# Fitting a nanobody to a helical face of a DUF982 protein

How does a binder cover a surface where oily and polar side chains sit side by side? On our target, a DUF982 domain-containing protein from Rhizobium, helices present leucine, methionine and tyrosine among histidines and acidic residues. Burying the hydrophobic groups is generally rewarding, but any polar group buried with them needs a partner to replace the water it loses.

Here is the target: MRIYAVRCDCFVSFTEEASDMDTRWRNVVLIACKRTASMQAIATTQQALHCLLTHWPIAEGAAYMRALQICEGVEAKRALADEAEAAFRDACDEAHITYDVVMPSGVVGA

And here is the starting nanobody: QVQLQESGGGLVQAGGSLRLSCTTSGLTSSIVVLSWFRQAPGEEREFVGAIDLLVDDTDYADSVKGRFTISRDNAKNTFYLQMNSLKTEDTAVYYCAALVERPGRSGSYSLYWGQGTQVTVSS

The predicted pose of the binder on its target:
Amino acid sequence: MRIYAVRCDCFVSFTEEASDMDTRWRNVVLIACKRTASMQAIATTQQALHCLLTHWPIAEGAAYMRALQICEGVEAKRALADEAEAAFRDACDEAHITYDVVMPSGVVGA
Amino acid sequence: QVQLQESGGGLVQAGGSLRLSCTTSGLTSSIVVLSWFRQAPGEEREFVGAIDLLVDDTDYADSVKGRFTISRDNAKNTFYLQMNSLKTEDTAVYYCAALVERPGRSGSYSLYWGQGTQVTVSS
Repeated sequence: MRIYAVRCDCFVSFTEEASDMDTRWRNVVLIACKRTASMQAIATTQQALHCLLTHWPIAEGAAYMRALQICEGVEAKRALADEAEAAFRDACDEAHITYDVVMPSGVVGA
Repeated sequence: QVQLQESGGGLVQAGGSLRLSCTTSGLTSSIVVLSWFRQAPGEEREFVGAIDLLVDDTDYADSVKGRFTISRDNAKNTFYLQMNSLKTEDTAVYYCAALVERPGRSGSYSLYWGQGTQVTVSS
């Protein structure tokens, strides 16, 4: 399996500073971290915004910009968290980032 | 309430330098990330670079890496984009964007955009 990785510098603070996120996605999106060769979990719109604004592997794209706009809309109550999750996955597809989607209820794979 | 104002754009010859400013006002809480984007005519807006204030780190698009530098002046509530070795392909409207922590809610953010400043690089 080939995985395009994002840089991990943007993720360090969230797991240590905030135990309760304001908004949560239905699923967890696992993306590869280039710096640690490990998977990084994106489970909230805030985590996605930070990731999209720091160390995203491409600089342009319609899906990238749409993900930023939809994530901004969730924080402004103009969009749903499910829409942000979907838009973030579309941005990953555009950037050729391989990701896995994990349900929080513990169900794994097919 | 939160406002971002870009300035410093203009006409410059290829190989030249220009410094853009993004002045912030109306902040009641901390900026988490300050980013620069640009949009050329007929193209989609693209990421230029960002400073992550949580971990004191910068990141740049490959197309500008080594030529552009982001900095800040806390006393003036201003962030800068220093653009060196400018190319005609750098011609665009440049926008700053700020990810700001919402007051009273840890881990909740709002994204704000400036109005943009035009940079034109002539050959």

Numbering runs sequentially along each chain, not by an antibody scheme. All structures here are modeled, so every effect on binding is a prediction rather than a measurement. We compare each trial with the parent, the best design so far.

## CDR3 and CDR1

We begin with R102Q in CDR3, which is computed to be favorable. The binder's Arg102 only grazes target Glu75, and the neutral glutamine has no lasting contact, so the contacts don't explain the gain. The swap goes into the parent.

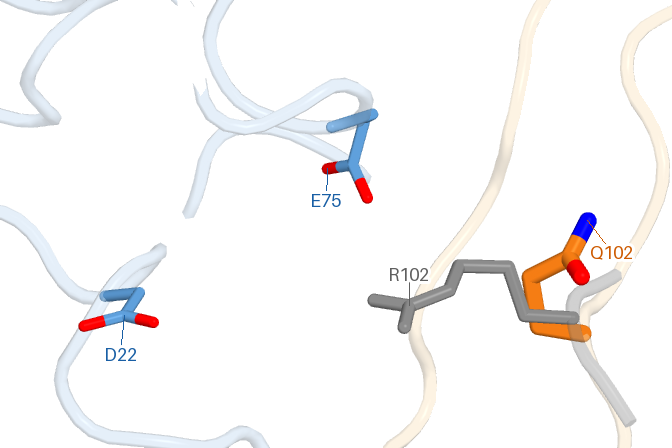
R102Q near target Asp22 and Glu75, with the old side chain gray, the new one orange and target residues blue. Dashes in these pictures mark polar contacts in a single prediction; the text follows the consensus of the predictions, so the two can differ.

Next come V33W in CDR1 with G107Q and S108L in CDR3, and predicted affinity falls sharply. In the parent, Val33 rests against target Thr54, the Gly107 backbone hydrogen-bonds to target Gln46, and Ser108 bonds to target Glu75. The variant cannot be placed reliably. Every swap adds bulk, so crowding is plausible, but we can't single one out.

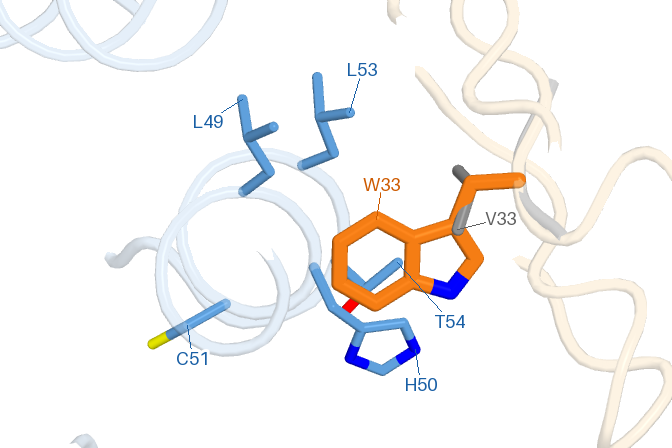
V33W laid onto the parent's pose, with target Leu49, His50, Leu53 and Thr54.

V32P, alone in CDR1, underperforms in silico. The binder's Val32 brushes target His50, and proline loses that touch. A salt bridge appears between binder Arg105 and target Asp20 without rescuing the design. Perhaps proline's constrained backbone suits this loop poorly; we keep valine.

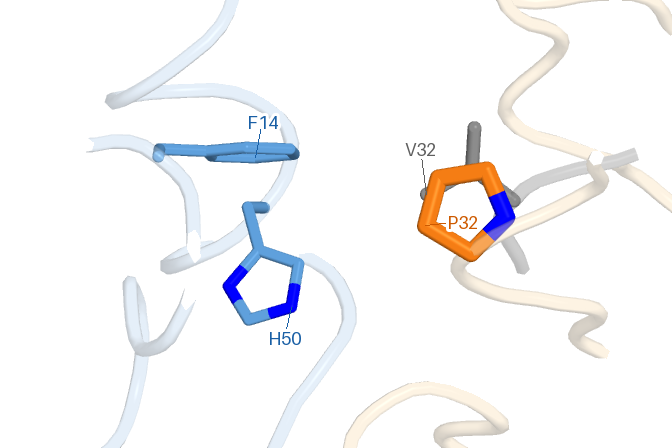
V32P with target Phe14 and His50.

## CDR2 and the end of CDR3

Now take L54S and V55S in CDR2, with G107D in CDR3. The set is computed to be strongly unfavorable. Neither CDR2 position holds a steady contact before or after, and the binder's Asp107 keeps the backbone bond to target Gln46. However, binder Asp52 stops packing against target Thr54, so the damage may be indirect.

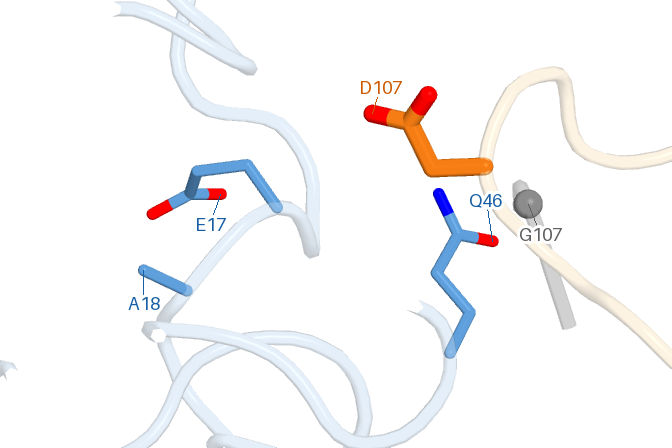
G107D with target Glu17, Ala18 and Gln46.

With L111I in CDR3, predicted affinity falls steeply. The binder's Leu111 lies against target Glu72, whereas the isoleucine variant has no dependable pose. These side chains are isomers, so shape is the likely issue: isoleucine branches right beside the backbone, where it may fit badly.

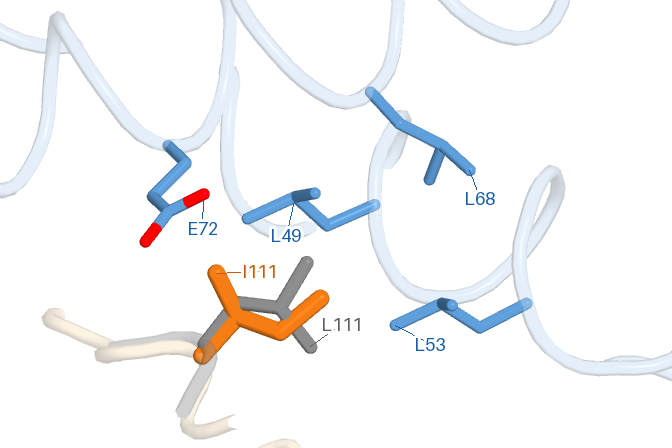
L111I among target Leu49, Leu53, Leu68 and Glu72.

Back in CDR2, V55G leaves predicted affinity about where it was. Neither valine nor glycine engages the target consistently, which fits a side chain that contributes little. The parent stays.

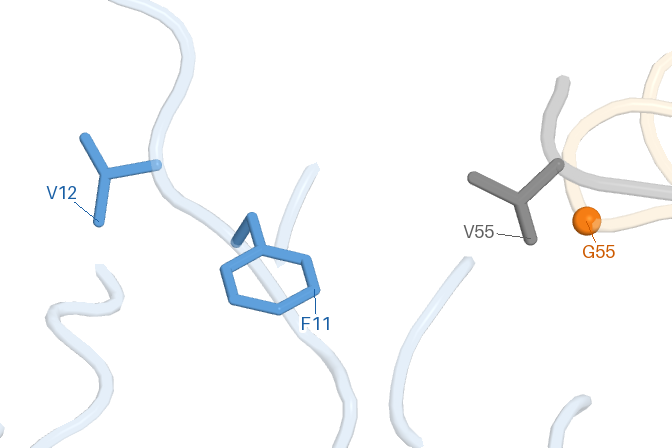
V55G with target Phe11 and Val12.

Pair D59N in CDR2 with L111F in CDR3, and the design outperforms its parent in silico. Where binder Asp59 only skims target Thr54, Asn59 settles against Thr54 and His55 and hydrogen-bonds to the His55 backbone. An amide can donate a hydrogen bond, which a carboxylate cannot. Meanwhile, binder Phe111 keeps the contact with target Glu72 and extends to Leu49 and Leu53, natural partners for an aromatic ring. Either swap could be responsible, and both carry forward.

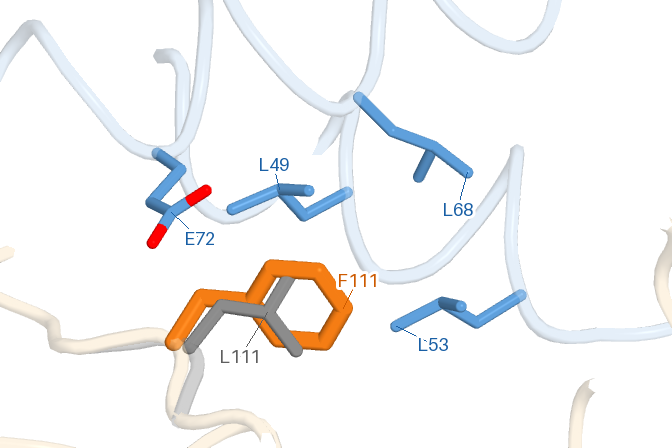
L111F among target Leu49, Leu53, Leu68 and Glu72.

## The middle of CDR3 and the contacts around target Thr54

The CDR3 trial R105Y, G107L and S108A underperforms badly in silico. In this parent, Arg105 forms a salt bridge with target Asp20, and tyrosine offers no steady contact in its place. Binder Leu107 spreads glycine's faint contact with target Gln46 to Ser13, Thr15 and Ala18, while binder Ala108 still grazes target Gln46 but no longer Glu75. Scattered touches may be poor compensation for a charge pair.

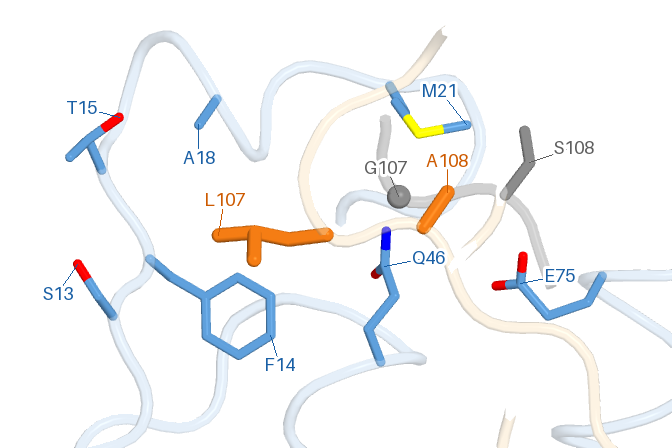
G107L and S108A with target Ser13, Thr15, Ala18, Gln46 and Glu75.

What about S35V in CDR1, D52E in CDR2 and R105T in CDR3? Predicted affinity falls a long way. Packing actually grows, with binder Val35 against target Leu53 and binder Val33 against target His50. But the binder's longer Glu52, though still against target Thr54, loses the hydrogen bond to His50, and its Thr105 trades the salt bridge for a brush with target Ala18. The polar losses may outweigh the packing.

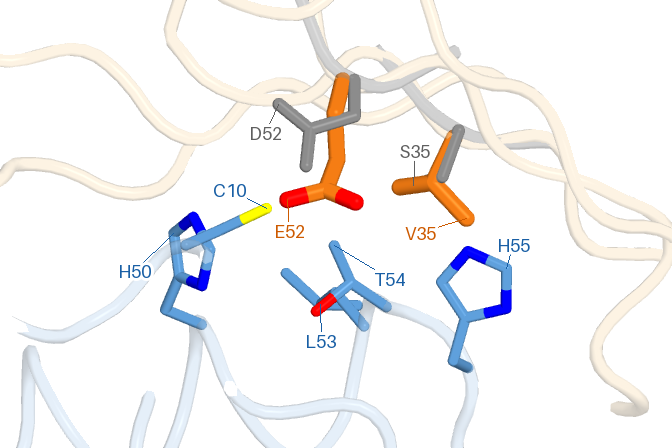
D52E and S35V with target His50, Leu53 and Thr54, the old binder laid onto the new pose.

G104L in CDR3 is computed to be roughly neutral. Neither residue makes a persistent target contact, so there seems to be room for leucine but nothing for it to grip. The parent keeps glycine.

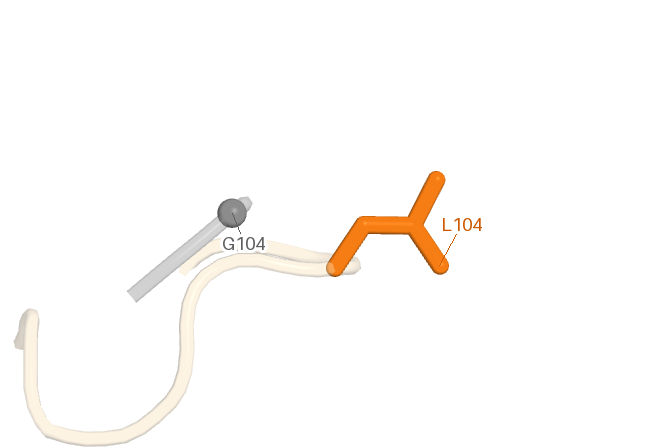
G104L, the old binder laid onto the new pose, with no target residue close enough to draw.

Combine G104L with V33A in CDR1, and predicted affinity falls markedly. Binder Leu104 again has no steady partner, and the smaller Ala33 scarcely reaches target Thr54. The pose shifts: binder Ser35 bonds to the backbone of target Leu53, binder Ala50 meets target Thr54, and binder Asp52 replaces Asp57 in bonding to target His55. The binder's Asn59 loses its packing against target Thr54 and its bond to the His55 backbone. Since G104L alone is neutral, V33A appears costly in this setting.

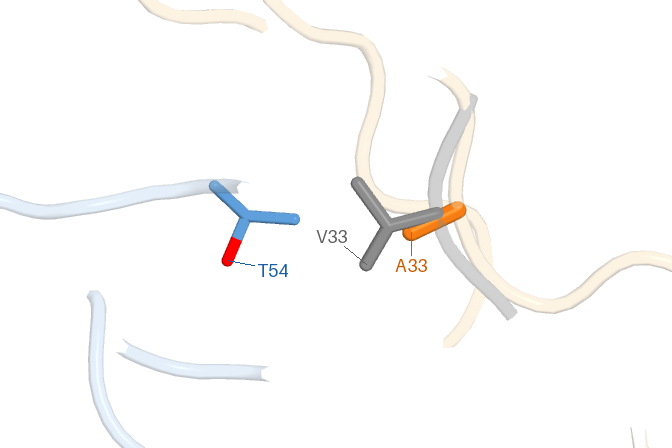
V33A with target Thr54, the old binder laid onto the new pose.

The next trial joins V33A with N59D in CDR2 and Y109F in CDR3, and is computed to be highly unfavorable. The binder's Ala33 and Asp59 make only glancing contacts, and target His55 loses its hydrogen bonds to binder positions 57 and 59. Those losses may dominate, even though binder Phe109 adds target Phe14 to tyrosine's contact with Gln46, and the binder's Ser35 and Ala50 contacts appear again.

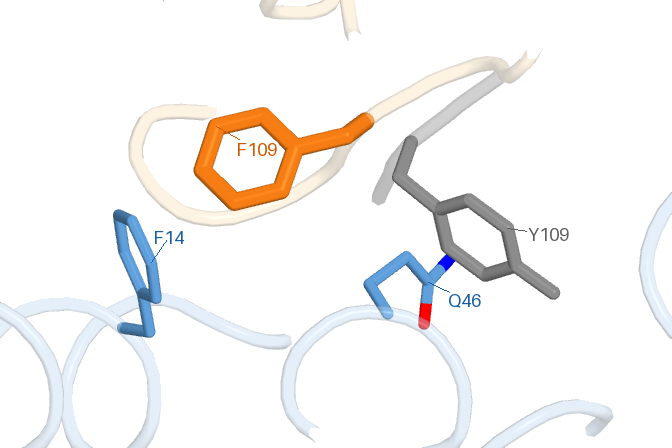
Y109F with target Phe14 and Gln46, the old binder laid onto the new pose.

## Around target Leu53

With L99D and F111V in CDR3, the design underperforms severely in silico. The parent's Leu99 and Phe111 both cover target Leu49 and Leu53; the variant finds no convincing pose. Aspartate would bring a charge onto that oily patch, and valine is both shorter than phenylalanine and branched like isoleucine. Either could hurt.

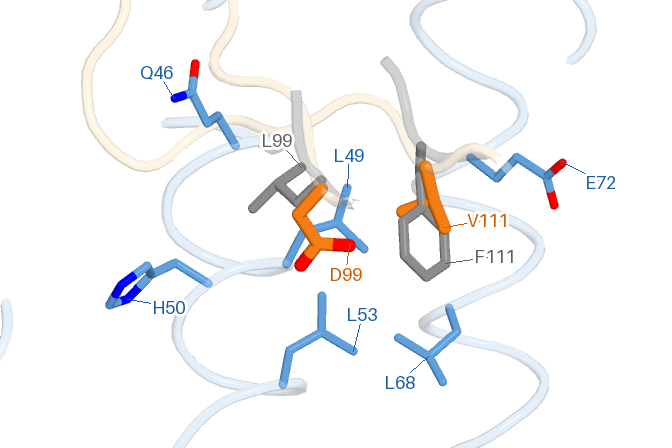
L99D and F111V laid onto the parent's pose, with target Leu49, His50, Leu53 and Glu72.

For A50R and D52S in CDR2, with S106Y in CDR3, predicted affinity falls heavily. The parent's Ala50 lightly touches target Leu53, its Ser106 lightly touches target Ala18, and its Asp52 bonds to target His50. Again we have no trustworthy pose. Arginine may be too large, or serine too short to keep the bond, but the trial doesn't separate the swaps.

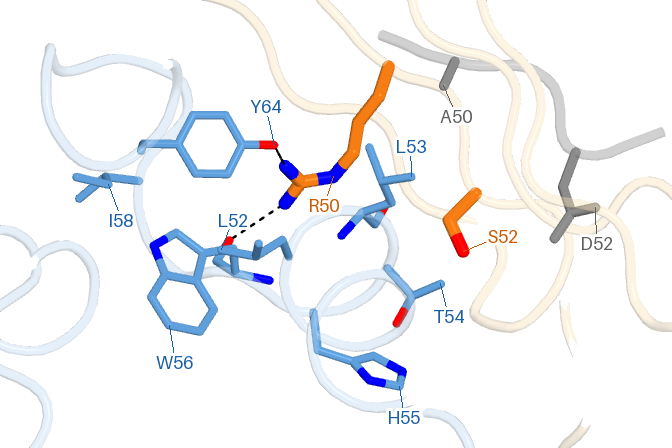
A50R and D52S with target Leu53, Thr54, His55 and Tyr64.

## Around target Gln46, His50 and Glu75

Now consider V33A in CDR1 with G104L and Y109K in CDR3. Predicted affinity rises. The binder's Tyr109 lies against target Gln46, whereas Lys109 lies against target Glu75. Binder Ala33 makes only light contacts, and Leu104 none that last. The pose shifts, bringing back the Ser35 and Ala50 contacts on the binder side and the bond from binder Asp52 to target His55. Binder Arg45 leaves target Met65, and binder Asn59 gives up its earlier packing against target Thr54 and its bond to the His55 backbone.

Recall that V33A with G104L is strongly unfavorable in silico on this same parent. The only difference is Y109K, so lysine earns the credit in this background. Its positive charge plausibly suits the acidic neighborhood, although the modeled contact is packing rather than a salt bridge. All three swaps enter the parent.

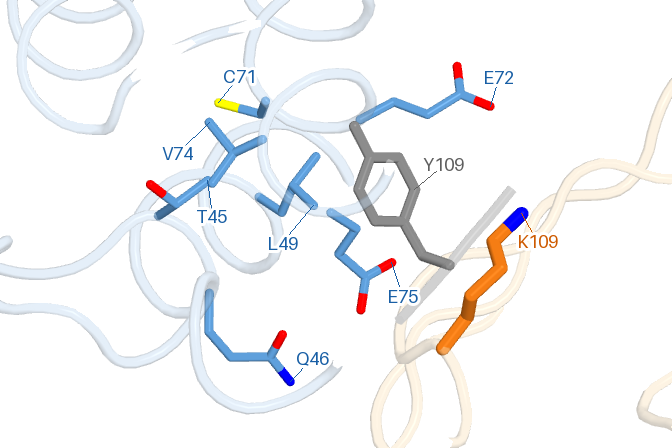
Y109K with target Gln46, Glu72 and Glu75.

L54D in CDR2, with P103G and S106G in CDR3, is computed to be unfavorable. Binder position 54 rests against target His50 as either leucine or aspartate. Both glycines lose faint contacts with target Ala18, and binder Gly106 grazes target Glu17 instead. Further off, binder Gln102 leaves target Gln46, and binder Phe111 loses a backbone hydrogen bond to target Glu75. A more flexible CDR3 could account for this. The parent stands.

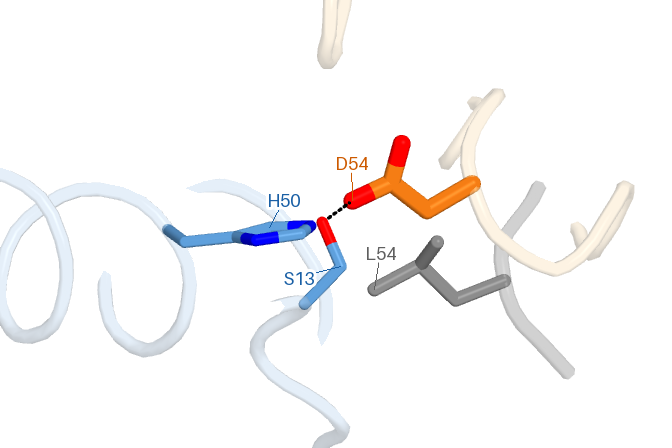
L54D with target Ser13 and His50.

## The whole interface

The best design carries V33A, D59N, R102Q, G104L, Y109K and L111F. It far outperforms the start in silico, and its interface is predicted with confidence.

Its sequence is: QVQLQESGGGLVQAGGSLRLSCTTSGLTSSIVALSWFRQAPGEEREFVGAIDLLVDDTNYADSVKGRFTISRDNAKNTFYLQMNSLKTEDTAVYYCAALVEQPLRSGSKSFYWGQGTQVTVSS

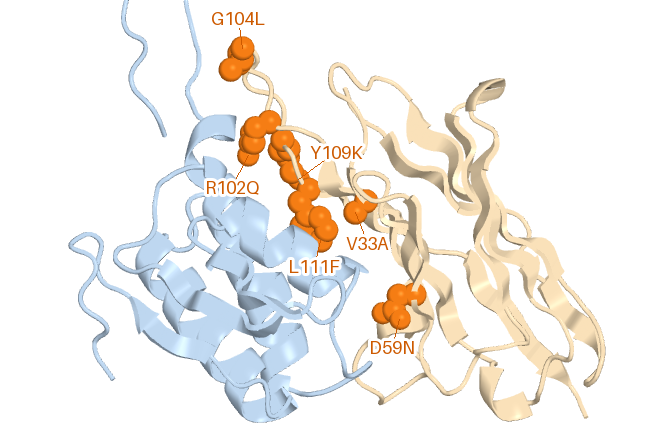
The final complex, with the target pale blue, the binder pale orange and side chains that differ from the start as orange spheres.

So what does this target want? The predictions favor a hydrophobic center. Binder Leu99 and Phe111 cover target Leu49 and Leu53, while the framework aromatics Phe37 and Phe47, never varied here, lie against target Tyr64.

Around that center, they favor polar partners: binder Asp52 for target His50 and His55, binder Asp57 for His55, and binder Ser35 and Asn59 for the target backbone. Along the acidic edge, binder Lys109, Ser110 and the Phe111 backbone meet target Glu75. Glutamine is preferred to arginine at binder position 102.

They argue against branching next to the backbone at binder position 111, proline at 32, and alanine at 33 without Lys109. Less certainly, because the swaps come in groups, they discourage charge at 99, large side chains at 33 and 50, and replacing the binder's Asp52, Arg105 or Gly107.